# Side-chain replacements in a minibinder against a thioredoxin-like protein

The target was a bacterial thioredoxin-like fold domain-containing protein.

Target sequence: MEIKVLGPGCPKCHETEKLVREVVAEKGVDARVVKVSDFQEIARMGVFSTPAVAVDGVVKCVGKVPAKAEIAAWING

Starting binder sequence: SAYDEAVAKVAQAPPEIQEIAFRATENAREMLRDYLNGDLPPPFADVTRDEIIEQARQNLEIVLTYYEIKRAEAANN

This is the structural model for those sequences.
């Protein structure tokens, strides 16, 4: 499982990455968390509002800091 | 400033790109309003004005990158 946190380094992007890593650790999921800051990669994914989170290439949210419960739902299910 | 330059470039783009850019900067605009009112929520209480403006600039650059990609694709077709 690969979880991409899309954002070039904004404050909400940092909080989102923190929360994703916390949920992965809390759930014991074997997931690789990757921060994507390249503008071309973000734009090619059709993402314009950051932060965004994609799980195995599927965008789950854009333009918000997701709640831990939301993140848990994406990785469990 | 780099932000002002990005805004100027967006103003030269088609209306659909301008609409995308407006939506893409909504989080930064909301955060700046909260910053000026002293209302930033606890995870972001220490965020500076310059950091918020940089977030807005980065979102505009993602939109401008998307526009460049679309233009390049149109030119090749």

All structures and outcomes described here were predicted computationally, and none was measured.

## 1. N27G

The binder's N27G mutant showed essentially unchanged predicted binding. In helix 2, N27 had rested against target G63 and hydrogen-bonded to its backbone, whereas glycine made no lasting contact. The bond therefore seemed to bring little net benefit. The starting design remained the parent sequence, the basis for the next mutant.

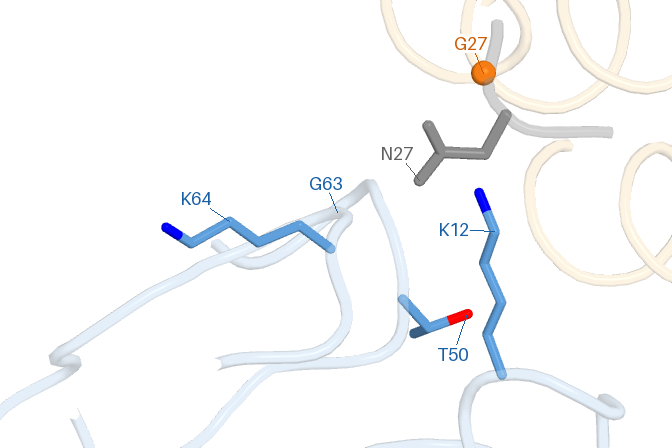
N27G near target K12, T50, G63 and K64, with the old side chain gray, the new residue orange and target residues blue. Each close-up shows one of several predicted models, with close polar atoms joined by dashes; the discussion ignores those that don't recur across predictions.

## 2. A24E+N27L+P43V+N59D

When A24E+N27L+P43V+N59D was applied, predicted binding weakened sharply. Binder A24 had lain against target F48, binder N27 and N59 had hydrogen-bonded to target G63 and T50, and loop residue P43 had grazed target E15. The mutant could not be placed reliably and was discarded. Burying carboxylates beside target F48 and T50 may have been costly, although no replacement was isolated.

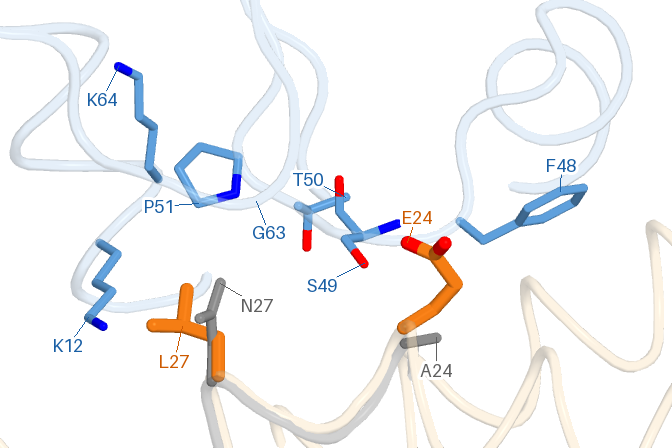
N27L and A24E, overlaid on the parent's pose, near target F48, S49, T50 and G63.

## 3. A24S

With A24S, the binder was expected to hold the target about as strongly as before. Serine preserved the contact between this helix 2 position and target F48, suggesting room for a small hydroxyl group. The parent sequence was retained.

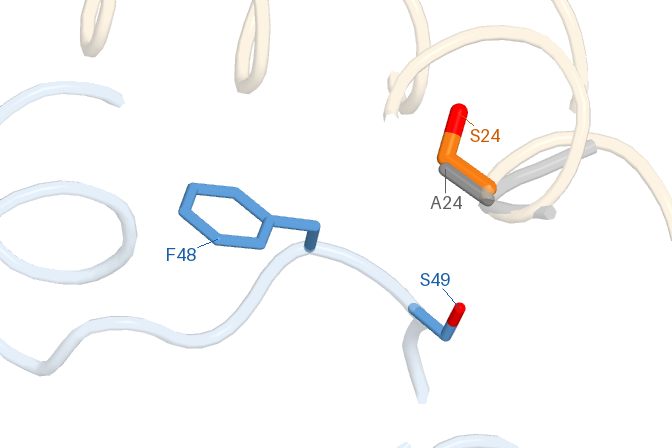
A24S beside target F48 and S49.

## 4. N27T+E51L+Q58H+E61Y

Predicted affinity fell with N27T+E51L+Q58H+E61Y. Binder N27 had bonded to target G63; in helix 3, E51 had brushed target P11, Q58 had met target P8 and F39, and E61 had also touched F39. No dependable binding arrangement emerged, so new contacts could not explain the loss. None of the replacements was kept.

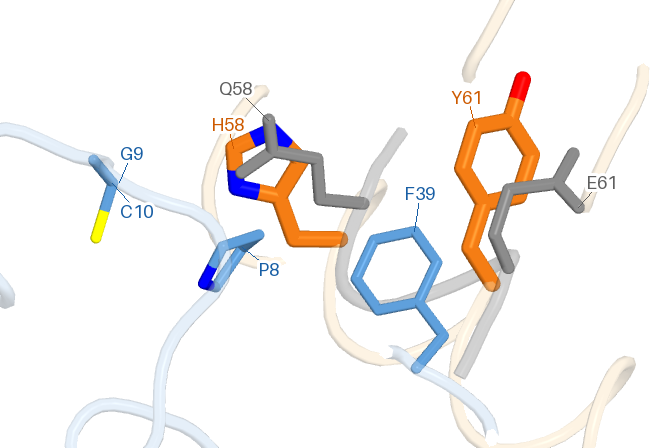
Q58H and E61Y near target P8, G9, C10 and F39.

## 5. I20M

The I20M mutant showed much the same modelled binding as the parent sequence. Like isoleucine, methionine reached from helix 2 to target F48, whose ring apparently accepted either a branched or a flexible hydrophobic partner. Isoleucine stayed.

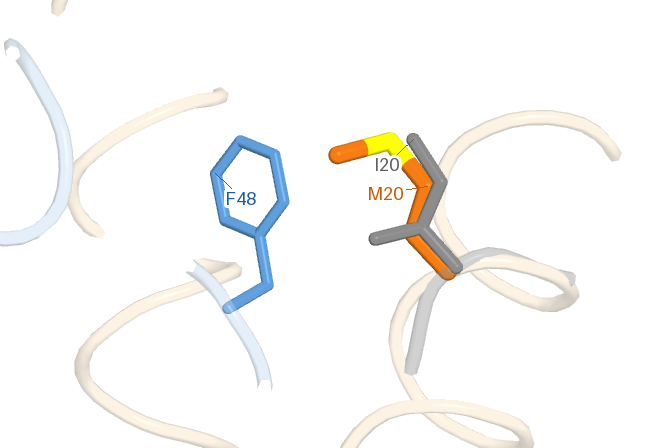
I20M beside target F48.

## 6. I20G+A24I+M31I+V63T

Applying I20G+A24I+M31I+V63T greatly weakened the computed interaction. Binder I20, A24 and V63 had all surrounded target F48, while M31 had lain against target K12. The mutant had no trustworthy placement and was rejected. Removing a side chain, enlarging another and making a third polar plausibly spoiled the pocket around F48, though the effects could not be separated.

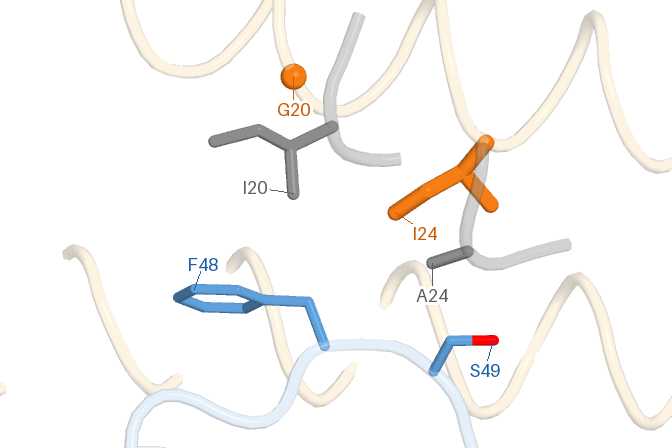
A24I and I20G near target F48 and S49.

## 7. F44S+Q55L+I62K+Y66F

Carrying F44S+Q55L+I62K+Y66F, the binder was predicted to bind far less strongly. Its loop residue F44 had covered target P11, K12 and E15. In helix 3, Q55 had met target C10, Y66 had met target F48, and I62 had nestled among target F39, I42, A43 and F48. The mutant's position was uncertain, but a charge in that hydrophobic patch and the loss of the loop's aromatic ring were both plausible causes. The parent sequence stood.

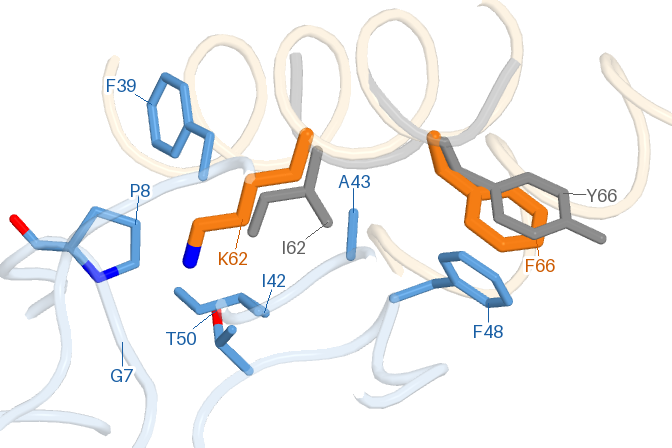
I62K and Y66F, overlaid on the parent's pose, near target F39, I42, A43 and F48.

## 8. T25M+E30R+Q55E+Q58F

Predicted affinity improved with T25M+E30R+Q55E+Q58F, which became the parent sequence. In helix 3, Q58 had touched target P8 and F39; phenylalanine additionally reached target G7, S37, I42 and T50. Binder E55 kept the contact with target C10, while positions 25 and 30 in helix 2 had no persistent contact before or after. Binder N59 also gained contact with target S49, and binder I69 with target Q40. An aromatic ring filling a largely nonpolar recess was the likeliest explanation, although Q58F was not tested alone.

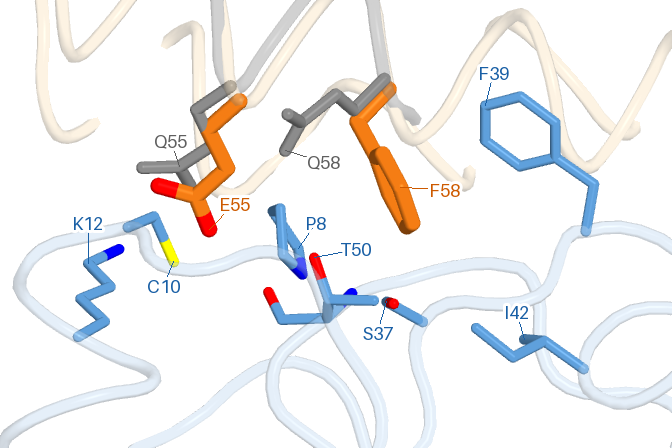
Q58F and Q55E among target P8, C10, K12, S37, F39, I42 and T50.

## 9. A24S

On the new parent sequence, the A24S mutant again showed little change in predicted binding. Both residues touched target F48 and hydrogen-bonded through their backbone to target S49, an interaction that requires no particular side chain. Binder E55 lost its contact with target C10 at no evident cost. The replacement was not adopted.

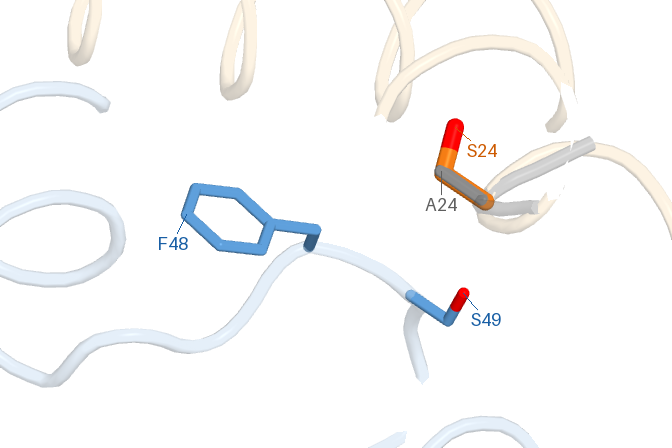
A24S next to target F48 and S49.

## 10. I62L

When I62L was introduced, modelled binding weakened. Leucine still reached target F39, I42 and F48 from helix 3, but no longer A43. Although binder F44 gained contact with target V65, helix 2 lost the interactions of A24 with target F48 and S49 and the hydrogen bond from N27 to target G63. Because the two isomers differ in branching, shape at this position probably influenced how the whole binder sat. Isoleucine was retained.

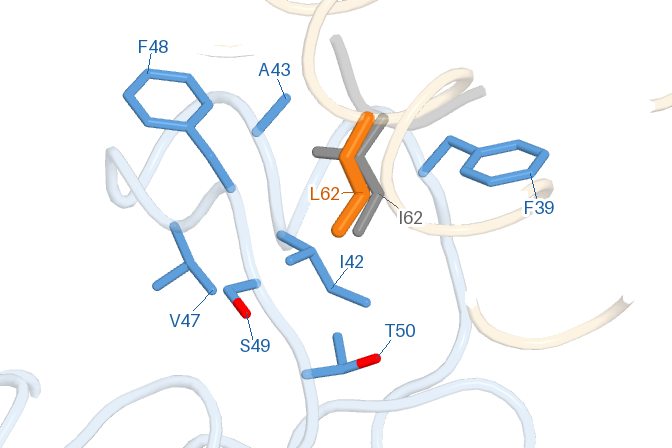
I62L among target F39, I42, A43 and F48.

## 11. I20Y+F44M+E51M+I62L

With I20Y+F44M+E51M+I62L, the binder was expected to bind much less strongly. Binder I20 had contacted target F48, F44 and E51 had shared target P11, and I62 had occupied the hydrophobic patch. No reliable complex was obtained, and the mutant was dropped. The loss exceeded that from I62L alone, suggesting that at least one other replacement added harm.

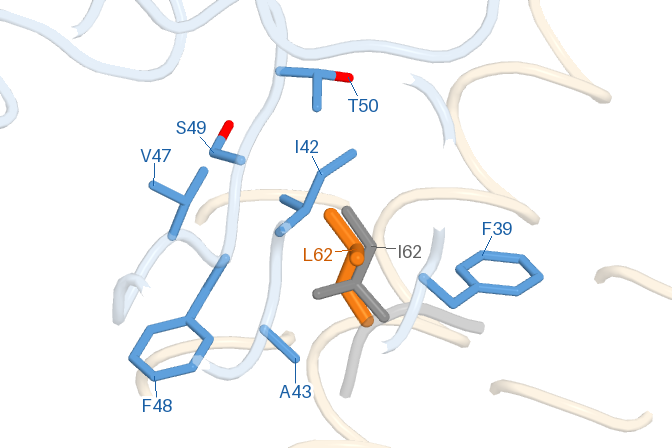
I62L in the combined mutant, near target F39, I42, A43 and F48.

## 12. P43E+F44L+E55Q+F58Q

Computed affinity diminished with P43E+F44L+E55Q+F58Q. In the binder's loop, P43 had touched target E15 and F44 had covered target P11, K12 and E15, but neither new residue held a steady contact. Of the broad footprint of binder F58, glutamine kept only target P8. Binder Q55 exchanged contact with target C10 for hydrogen bonds to target T50, which apparently could not offset the lost packing. The parent sequence was unchanged.

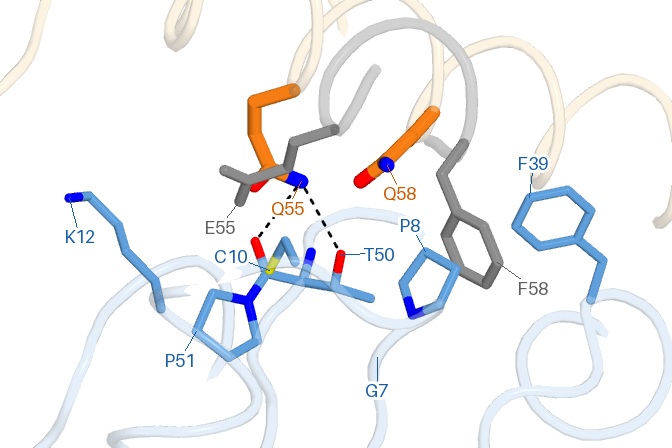
F58Q and E55Q near target P8, C10, K12, F39 and T50.

## 13. N27G

The N27G mutant now showed better predicted binding and became the parent sequence. Glycine gave up the hydrogen bond to target G63 and only grazed target K12, while binder E55 left target C10 and formed a salt bridge with K12. Removing the asparagine may have given the lysine room to pair with the glutamate. This would also fit the neutral result of mutant 1, in which position 55 held an uncharged glutamine.

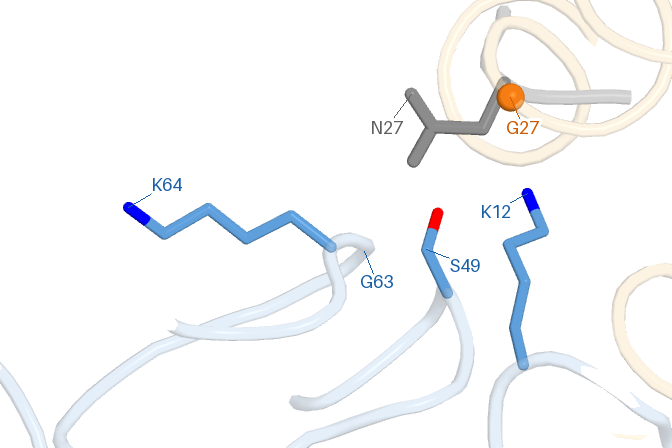
N27G near target K12, S49, G63 and K64.

## 14. I20A+R23Q+P43T+F44Y

Once I20A+R23Q+P43T+F44Y was applied, predicted binding weakened severely. Binder R23 and P43 had only skimmed target S49 and E15, whereas I20 had leaned on target F48 and F44 on target P11, K12 and E15. The mutant could not be positioned with confidence and was set aside. Shortening residue 20 or adding a hydroxyl to residue 44 seemed the likelier causes, but neither was isolated.

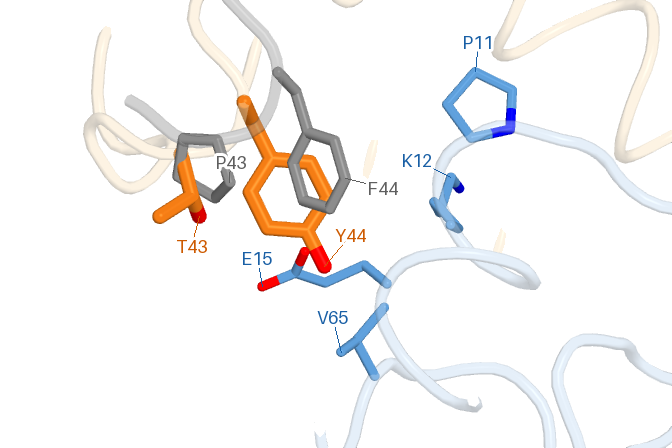
F44Y and P43T near target P11, K12, E15 and V65.

## 15. A24M+F58H+Y66M+I69L

Altered by A24M+F58H+Y66M+I69L, the binder was predicted to hold the target far more weakly. Binder A24 and Y66 had flanked target F48, F58 had filled the recess beside target P8 and F39, and I69 had met target Q40 and R44. With no credible arrangement to inspect, crowding at position 24 and a smaller, more polar ring at 58 remained conjectures. The mutant was not carried forward.

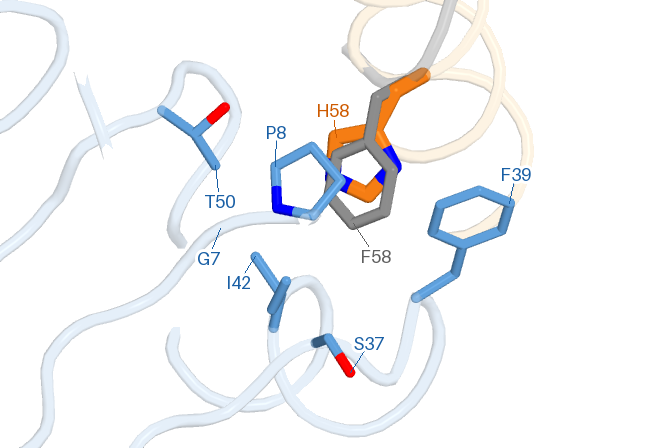
F58H among target G7, P8, S37, F39, I42 and T50.

## 16. E19R+A24S+E54D+N77Q

Predicted affinity rose with E19R+A24S+E54D+N77Q, and all four replacements were kept. Binder S24 preserved alanine's contact with target F48 and its backbone hydrogen bond to target S49. Positions 19 in helix 2, 54 in helix 3 and 77 at the C terminus made no lasting target contact in either form. The contacts at these positions did not explain the gain, particularly as A24S alone had twice been neutral.

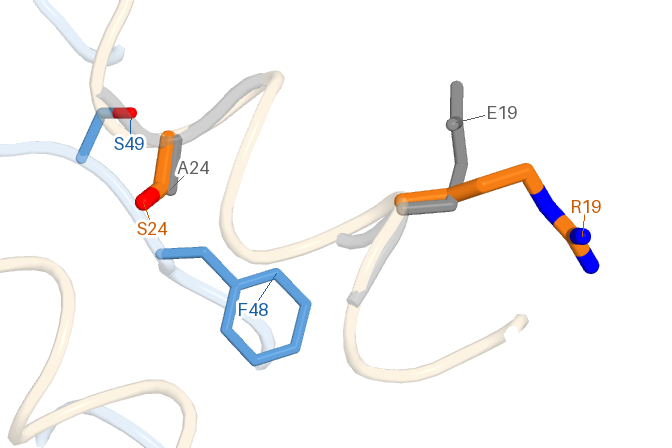
A24S and E19R, shown with target F48 and S49.

## What the predictions favored

Mutant 16 was the best design overall, with a confidently modelled interface and far better predicted binding than the starting binder. It carried E19R+A24S+T25M+N27G+E30R+E54D+Q55E+Q58F+N77Q.

Final binder sequence: SAYDEAVAKVAQAPPEIQRIAFRSMEGARRMLRDYLNGDLPPPFADVTRDEIIDEARFNLEIVLTYYEIKRAEAANQ

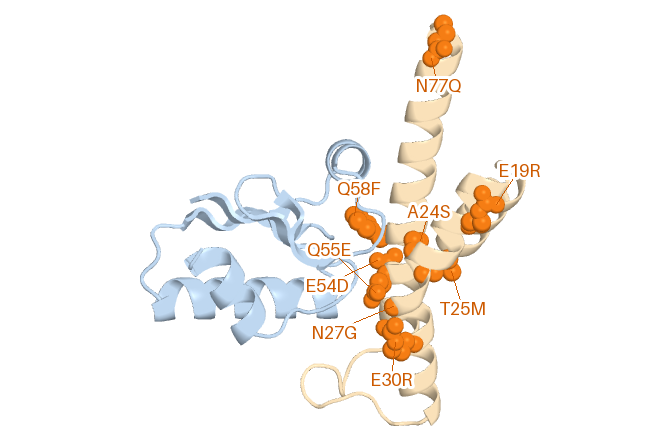
The final complex, with the target pale blue, the binder pale orange and side chains that differ from the start as orange spheres.

The predictions favored a closely fitted hydrophobic surface around target F39 and F48. On the binder's helix 3, this meant phenylalanine at 58 and isoleucine, in preference even to leucine, at 62, with E61, T65 and I69 extending the contact. Target F48 was best enclosed by a medium-sized hydrophobic residue at binder position 20, a small alanine or serine at 24, and V63 and Y66. In the binder's loop, phenylalanine at 44 covered target P11, K12 and E15; every mutant that replaced it fared worse, though always alongside other replacements.

The favored polar arrangement had binder N59 hydrogen-bonded to target T50, and a glutamate at 55 paired with target K12, accompanied by glycine at 27, whose backbone also bonded to that lysine in the final model. Judging from combined mutants, the predictions disfavored charge at binder positions 24, 59 or 62, bulk at 24, a very small or aromatic residue at 20, and the loss of either phenylalanine at 44 or 58.